The target is ribonuclease VapC from bacteria.

Target sequence: MRFIDTNVLLYAISRDRHEREKGRRANEILADRDLAVSVQVLQEFYVQATRSSRPDPISHEQAVGLVESFMRFPVAPITAELMLAAFATGRRFRVSYWDAAILEAARSLGCDVVLSEDLSTDENYAGVRVVNPFAAKE

Starting nanobody binder, numbered sequentially along the chain: QWQLVESGGGLVQAGGSLRLSCTASGFTEDISLVGWYRQTAGNEREWVAFIFQLAPIAYADSVKGRFTISRDNAKNTVYLQMNSLKPEDTAVYYCAAQDWDDIDVKHWGQGTPVTVSS

Folding the sequences together gives this model.
């Protein structure tokens, strides 16, 4: 099961021509069933997708509909236990709290891979590996 | 340039089903988003559903669970399967598409009327 970071969801709905290949790749990833997200990822998606400064904003109703569709995947909740684990992970690996929370959400669901453009790639965070799905293949 | 043609509208009794089609003439790899909208007399067009390239799909609350959007890329066609139709679903249904080159411009079809009788 692979955990999906927010940037993958945003690329999947992008209408920016400069993001065309990343949008296609994100759509291919989201066609898979063996994926997971967290409440944090869904919250970040809603905020970014509806932001008026975005060149291609979607409406509130459209964004909520997409969030509900993404909830077909397992969704890690935001708990005090998750927060405390994220504090420890952030210190141990010297990553931001928000990145550590993504890693711990993935771990809590039994994911061994996080798909993200923005997290450090090819790093193993105590059994969770970050893979950039948009990196060019050999 | 592409054009959109809707079909499949008509008269149906409440509880019935219709399948709308939206076929793009021309090259569809430039289309990033296809949506269905509907309009009743004197009102603005109301969003019904949309589909991005392959996977992200969403529905308006009023149609959720009754309508299904799907895409057949081999036929350059997007479908709206409408089940459990209600008189409130009576409208002209439009498909619209956006391309990668101009996110500010929607391309609209001519519309297909749907009438649901009680």
């Amino acid at each position: 099961m692979r955990f999906i970071d927010t940037n993958v969801l945003l690329y999947a709905i992008s209408r920016d021509r400069h993001e065309r290949e990343k949008g296609r790749r994100a759509n291919e990833i989201l066609a898979d069933r063996d994926l997971a997200v967290s409440v944090q990822v869904l919250q970040e998606f809603y905020v970014q997708a509806t932001r008026s400064s975005r060149p291609d904003p979607i409406s509130h109703e459209q964004a909520v509909g997409l969030v509900e569709s993404f909830m077909r995947f397992p969704v890690a909740p935001i708990t005090a236990e998750l927060m405390l684990a994220a504090f420890a992970t952030g210190r141990r690996f010297r990553v931001s709290y928000w990145d550590a929370a993504i890693l711990e959400a993935a771990r809590s669901l039994g994911c061994d891979v996080v798909l993200s453009e923005d997290l450090s790639t090819d790093e193993n965070y105590a059994g969770v590996r970050v893979v950039n799905p948009f990196a060019a293949k050999e | 340039q592409w054009q959109l043609v809707e079909s499949g509208g008509g008269l149906v009794q409440a509880g019935g089903s219709l399948r709308l089609s939206c076929t793009a003439s021309g090259f569809t790899e430039d289309i990033s988003l296809v949506g269905w909208y509907r309009q009743t007399a004197g009102n603005e067009r109301e969003w019904v559903a949309f589909i991005f390239q392959l996977a992200p799909i969403a529905y308006a609350d009023s149609v959720k669970g009754r309508f299904t959007i799907s895409r057949d890329n081999a036929k350059n066609t997007v479908y709206l399967q409408m089940n459990s139709l209600k008189p409130e679903d009576t409208a002209v249904y439009y498909c619209a598409a956006q391309d990668w080159d101009d996110i500010d411009v929607k391309h609209w079809g001519q519309g297909t009327p749907v009438t649901v009788s009680s």

All structures and binding effects described here come from computed predictions, not from measurements.

The first variant changes binder Asp30 to Glu, Phe52 to Lys and Ile103 to Glu. In the starting design, Asp30 forms a salt bridge with target Arg20, Phe52 rests against target Ile13 and Arg15, and Ile103 touches target Arg15, Pro55 and Asp56. The variant ranks far worse, so the starting design remains the template, the best design so far. No reliable binding pose emerges. Putting charges in place of two hydrophobic contact residues is a plausible cause, though no single substitution can be blamed.

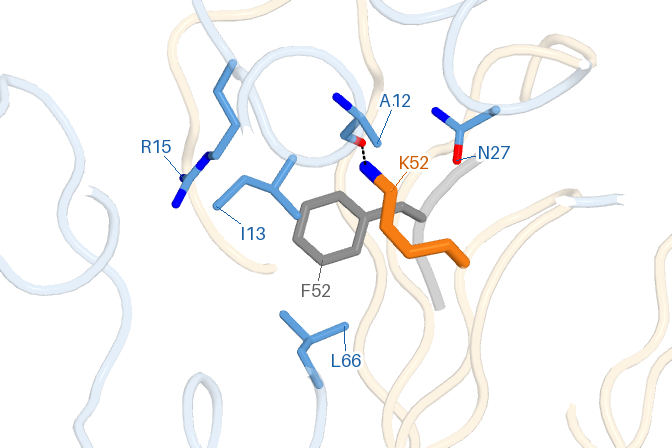
Binder Phe52 to Lys near target Ile13, Arg15 and Leu66, with the old side chain gray, the new one orange and target residues blue. Each close-up shows one of several predicted models, with close polar atoms joined by dashes; some don't hold up in repeat predictions, and the text doesn't count them.

Next comes Phe50 to Gln in the binder's CDR2 loop, where the ring lies against Gln62 and Leu66 on a target helix. The substitution is predicted to be very harmful. The binder can no longer be placed with confidence, which suggests that a polar amide is a poor replacement for nonpolar surface beside that leucine.

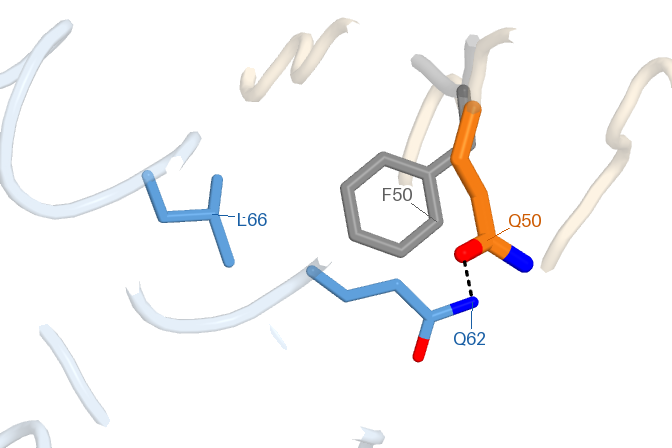
Binder Phe50 to Gln, with target Gln62 and Leu66.

Ser32 to Tyr alters a small CDR1 residue of the binder that touches target Arg15. This variant comes out behind in the prediction. Tyr32 hydrogen-bonds to the backbone of target Ala12 and Ser14, and binder Trp100 gains contact with target Gly23 and Arg24. However, binder Leu33 loses target Arg15, binder Pro56 loses target Ala12 and Ile13, and binder Lys106 ends up near the like-charged Arg15. The bulky ring probably makes its hydrogen bonds at the expense of the surrounding fit.

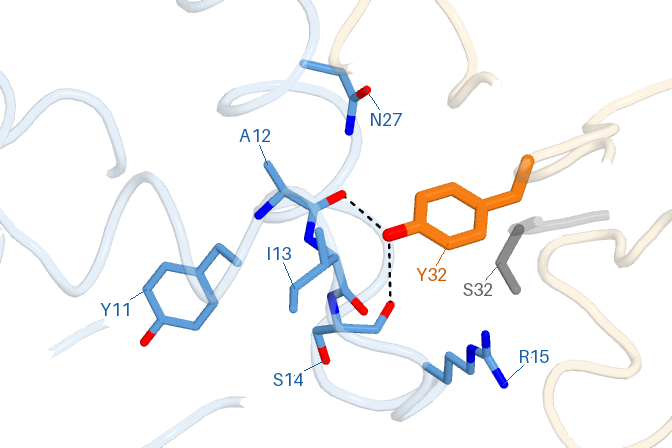
Binder Ser32 to Tyr beside target Ala12, Ser14 and Arg15.

The next variant combines binder Ser32 to Asp, Phe52 to Leu and Trp100 to Arg. All three original residues touch target Arg15; Phe52 also meets target Ile13, and Trp100 spreads over target Ser14, Asp16, Arg17 and Arg20. Together the changes are predicted to destabilize the complex severely. There is no trustworthy pose to inspect, and the effects cannot be separated. Removing two aromatic rings and bringing an arginine to an arginine-rich surface may both contribute.

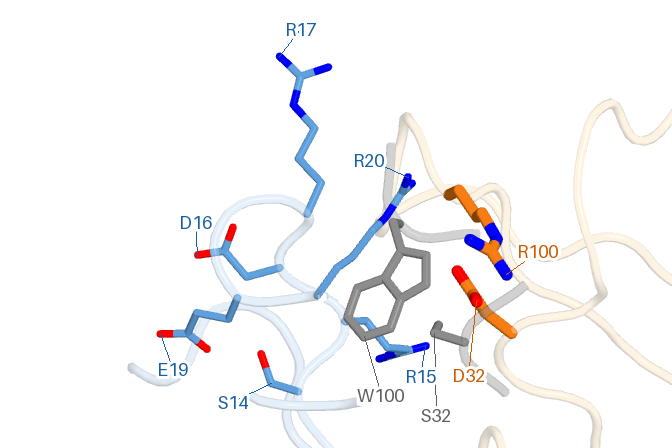
Binder Trp100 to Arg and Ser32 to Asp, with target Arg15, Asp16, Arg17 and Arg20.

Trp100 to Tyr, in the binder's CDR3, replaces the indole covering target Ser14 through Arg17 and Arg20. It ranks better, and this variant becomes the template. Tyr100 keeps contact with target Arg15, Arg17 and Arg20 while letting go of Ser14 and Asp16. Aromatic faces pair well with arginine side chains, and the smaller ring may sit more comfortably among them, although the contacts alone do not explain the gain.

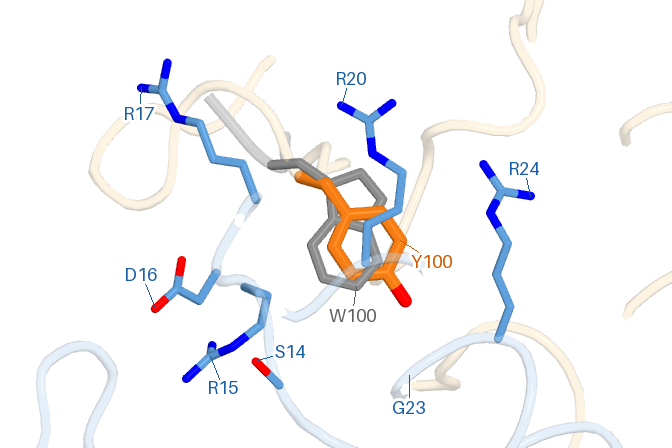
Binder Trp100 to Tyr among target Arg15, Arg17 and Arg20.

Binder Gln53 to Leu changes a CDR2 residue that leans on target Arg24 and Asn27 and has a backbone hydrogen bond to the latter. The substitution is predicted to be harmless but brings no clear gain, so the template keeps Gln53. Leucine touches the same two residues, without the hydrogen bond in this model. The glutamine amide appears dispensable.

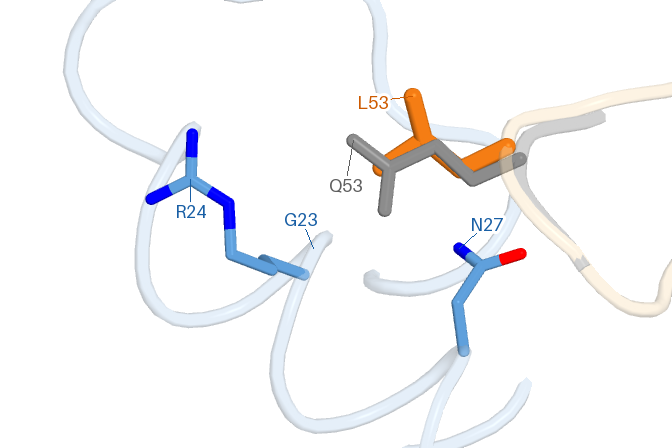
Binder Gln53 to Leu, with target Gly23, Arg24 and Asn27.

One position along, binder Leu54 to His replaces a residue that contacts target Asn27 and Glu28 and hydrogen-bonds to Asn27 through its backbone. The ranking is essentially unchanged, and Leu54 stays. Histidine loses the Glu28 contact but keeps both interactions with Asn27, suggesting that the backbone matters more here than the side chain.

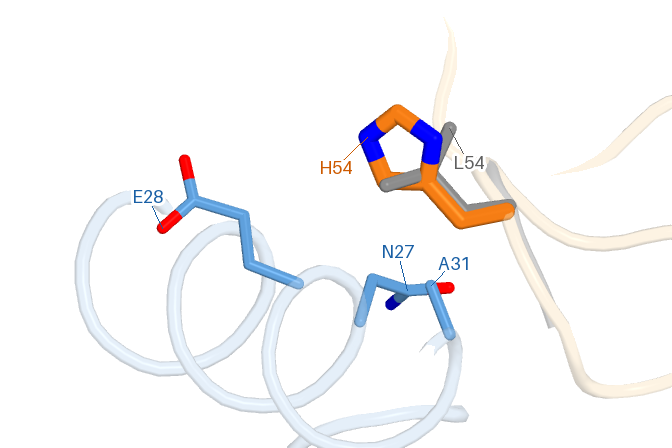
Binder Leu54 to His near target Asn27, Glu28 and Ala31.

Binder Ser32 to Asp is now made alone, on a template whose serine only grazes target Ser14 and Arg15. The prediction finds it harmful. Asp32 does form a salt bridge with Arg15, but the pairing may not repay the cost of stripping water from a carboxylate. An opposite charge nearby does not guarantee a benefit.

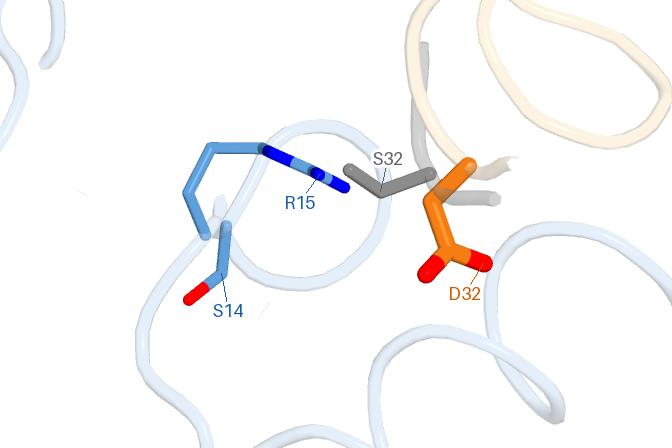
Binder Ser32 to Asp, with target Ser14 and Arg15.

Ile57 to Tyr concerns a binder CDR2 residue whose only contact is a backbone hydrogen bond to target Ser69. This variant comes out ahead in the prediction and takes over as the template, with Tyr100 retained. The hydrogen bond survives, and the ring now lies against target Ser69 and Arg72. The likely benefit is added side-chain packing where only the backbone was engaged.

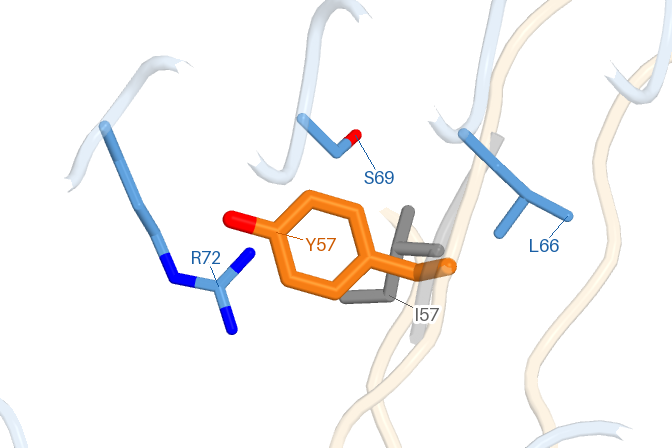
Binder Ile57 to Tyr beside target Leu66, Ser69 and Arg72.

Binder Gln53 to Leu returns on this template, where the glutamine touches target Asn27 and makes a backbone hydrogen bond to it. Again the two designs rank about level, and the template stands. Leucine preserves both interactions and adds contact with target Arg24, apparently too little to matter by itself.

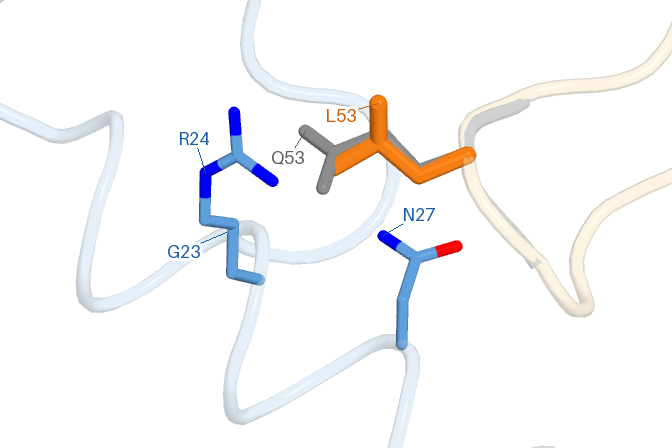
Binder Gln53 to Leu near target Arg24 and Asn27.

Binder Leu54 to Ile moves the branch point of the side chain lying against target Asn27 and Glu28. The predicted effect is neutral, and the substitution is not kept. Isoleucine reproduces both contacts and the backbone hydrogen bond to Asn27, consistent with a position that tolerates different shapes.

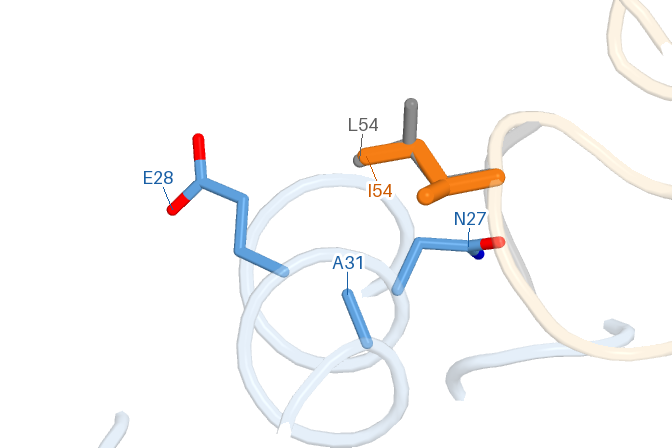
Binder Leu54 to Ile, with target Asn27, Glu28 and Ala31.

Glu29 to Asp shortens an acidic residue in the binder's CDR1 that just brushes target Arg20. The variant ranks neither better nor worse, leaving the template as it is. Asp29 makes only marginal contact with target Arg20 and Arg24, probably too loose to help. Elsewhere, binder Asp61 is no longer close to the like-charged target Glu68, with no evident benefit.

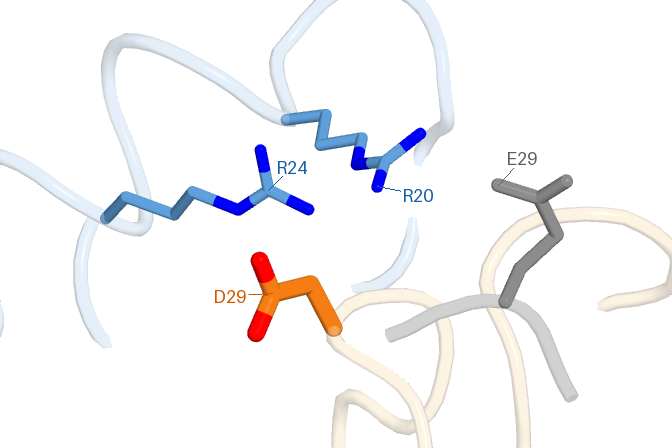
Binder Glu29 to Asp near target Arg20 and Arg24, with the old binder superimposed on the new pose.

The next variant joins binder Glu29 to Asp, Ser32 to Val and Gln53 to Leu. In the template, Glu29 skims target Arg20, Ser32 touches target Arg15, and Gln53 contacts target Asn27. The combination is predicted to stabilize the complex, and all three substitutions enter the template. Asp29 now forms salt bridges with target Arg20 and Arg24, while binder Asp30 gives up its bridge to Arg20. Val32 sits against Arg15, Leu53 adds Arg24 while keeping its contact and backbone hydrogen bond with Asn27, and binder Ile103 reaches target Asp16. Since Asp29 and Leu53 are each neutral alone, the compact, nonpolar valine is a tempting explanation. It is not tested separately, however, and the gain may need the combination.

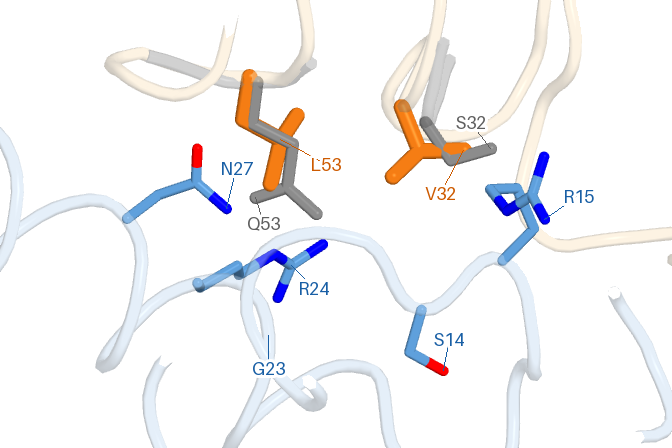
Binder Gln53 to Leu and Ser32 to Val, with target Arg15, Arg24 and Asn27.

Binder Tyr100 to Val exchanges the ring that now covers target Arg15, Asp16, Arg17 and Arg20 for a short, branched side chain. It ranks worse, so Tyr100 stays. Valine makes a backbone-to-backbone hydrogen bond with Arg17 but packs only against Arg20, and binder Asp29 loses its salt bridge to target Arg24. Valine seems too small to cover this loop as a ring does.

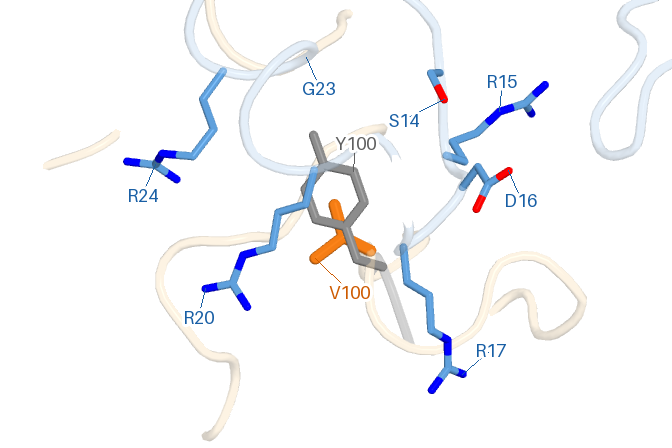
Binder Tyr100 to Val among target Arg15, Asp16, Arg17 and Arg20.

Binder Phe50 to Met revisits the ring resting on target Gln62 and Leu66. The change is predicted to be harmless, with no advantage, and the template keeps Phe50. Methionine touches the same two residues, although the bridge from binder Asp29 to target Arg24 is lost. Set beside the glutamine result, this suggests that position 50 needs hydrophobic bulk but not necessarily a ring.

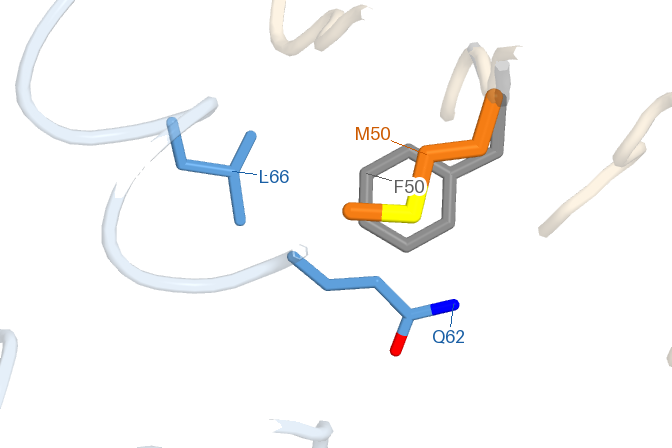
Binder Phe50 to Met, with target Gln62 and Leu66.

The best design overall carries Glu29 to Asp, Ser32 to Val, Gln53 to Leu, Ile57 to Tyr and Trp100 to Tyr. It ranks far better than the starting design, and its interface is predicted with confidence.

Final sequence: QWQLVESGGGLVQAGGSLRLSCTASGFTDDIVLVGWYRQTAGNEREWVAFIFLLAPYAYADSVKGRFTISRDNAKNTVYLQMNSLKPEDTAVYYCAAQDYDDIDVKHWGQGTPVTVSS

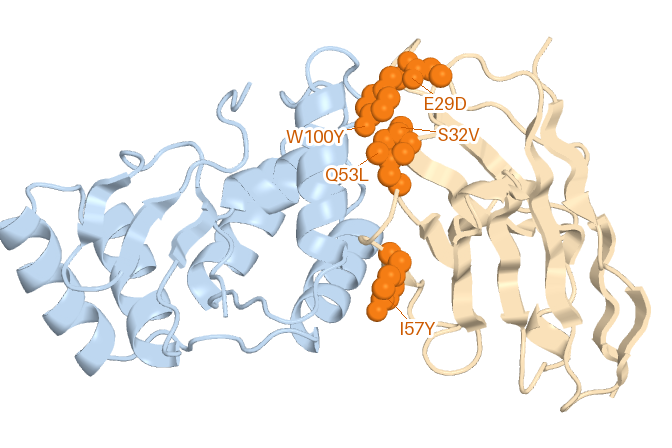
The whole final complex, with the target pale blue, the binder pale orange and the side chains that differ from the start as orange spheres.

Against this target, the predictions favor a binder that covers the arginine-rich stretch from target Arg15 to Arg24 with aromatic and nonpolar side chains and places acids alongside. At binder position 100 they prefer tyrosine to both tryptophan and valine. Position 32 suits a small, uncharged residue, serine or valine, which joins binder Leu33, Phe52, Gln98 and Ile103 around target Arg15. In the final model, binder Asp29 pairs with target Arg20 and Arg24, and binder Asp30 with Arg24.

Along the target's helices, the predictions favor a hydrophobic residue, phenylalanine or methionine, at binder position 50. They also favor tyrosine at 57, which still lies against target Ser69 in the final model, though no longer against Arg72. Backbone hydrogen bonds link binder residues 53 to 55 with target Asn27, and 57 with Ser69, while the side chains at 53 and 54 tolerate the alternatives tried. The binder changes to avoid are a polar amide at 50, a bulky ring or an acid at 32, and a short side chain at 100. Charges at 52, 100 and 103 are also suspect, although that evidence comes only from combined substitutions.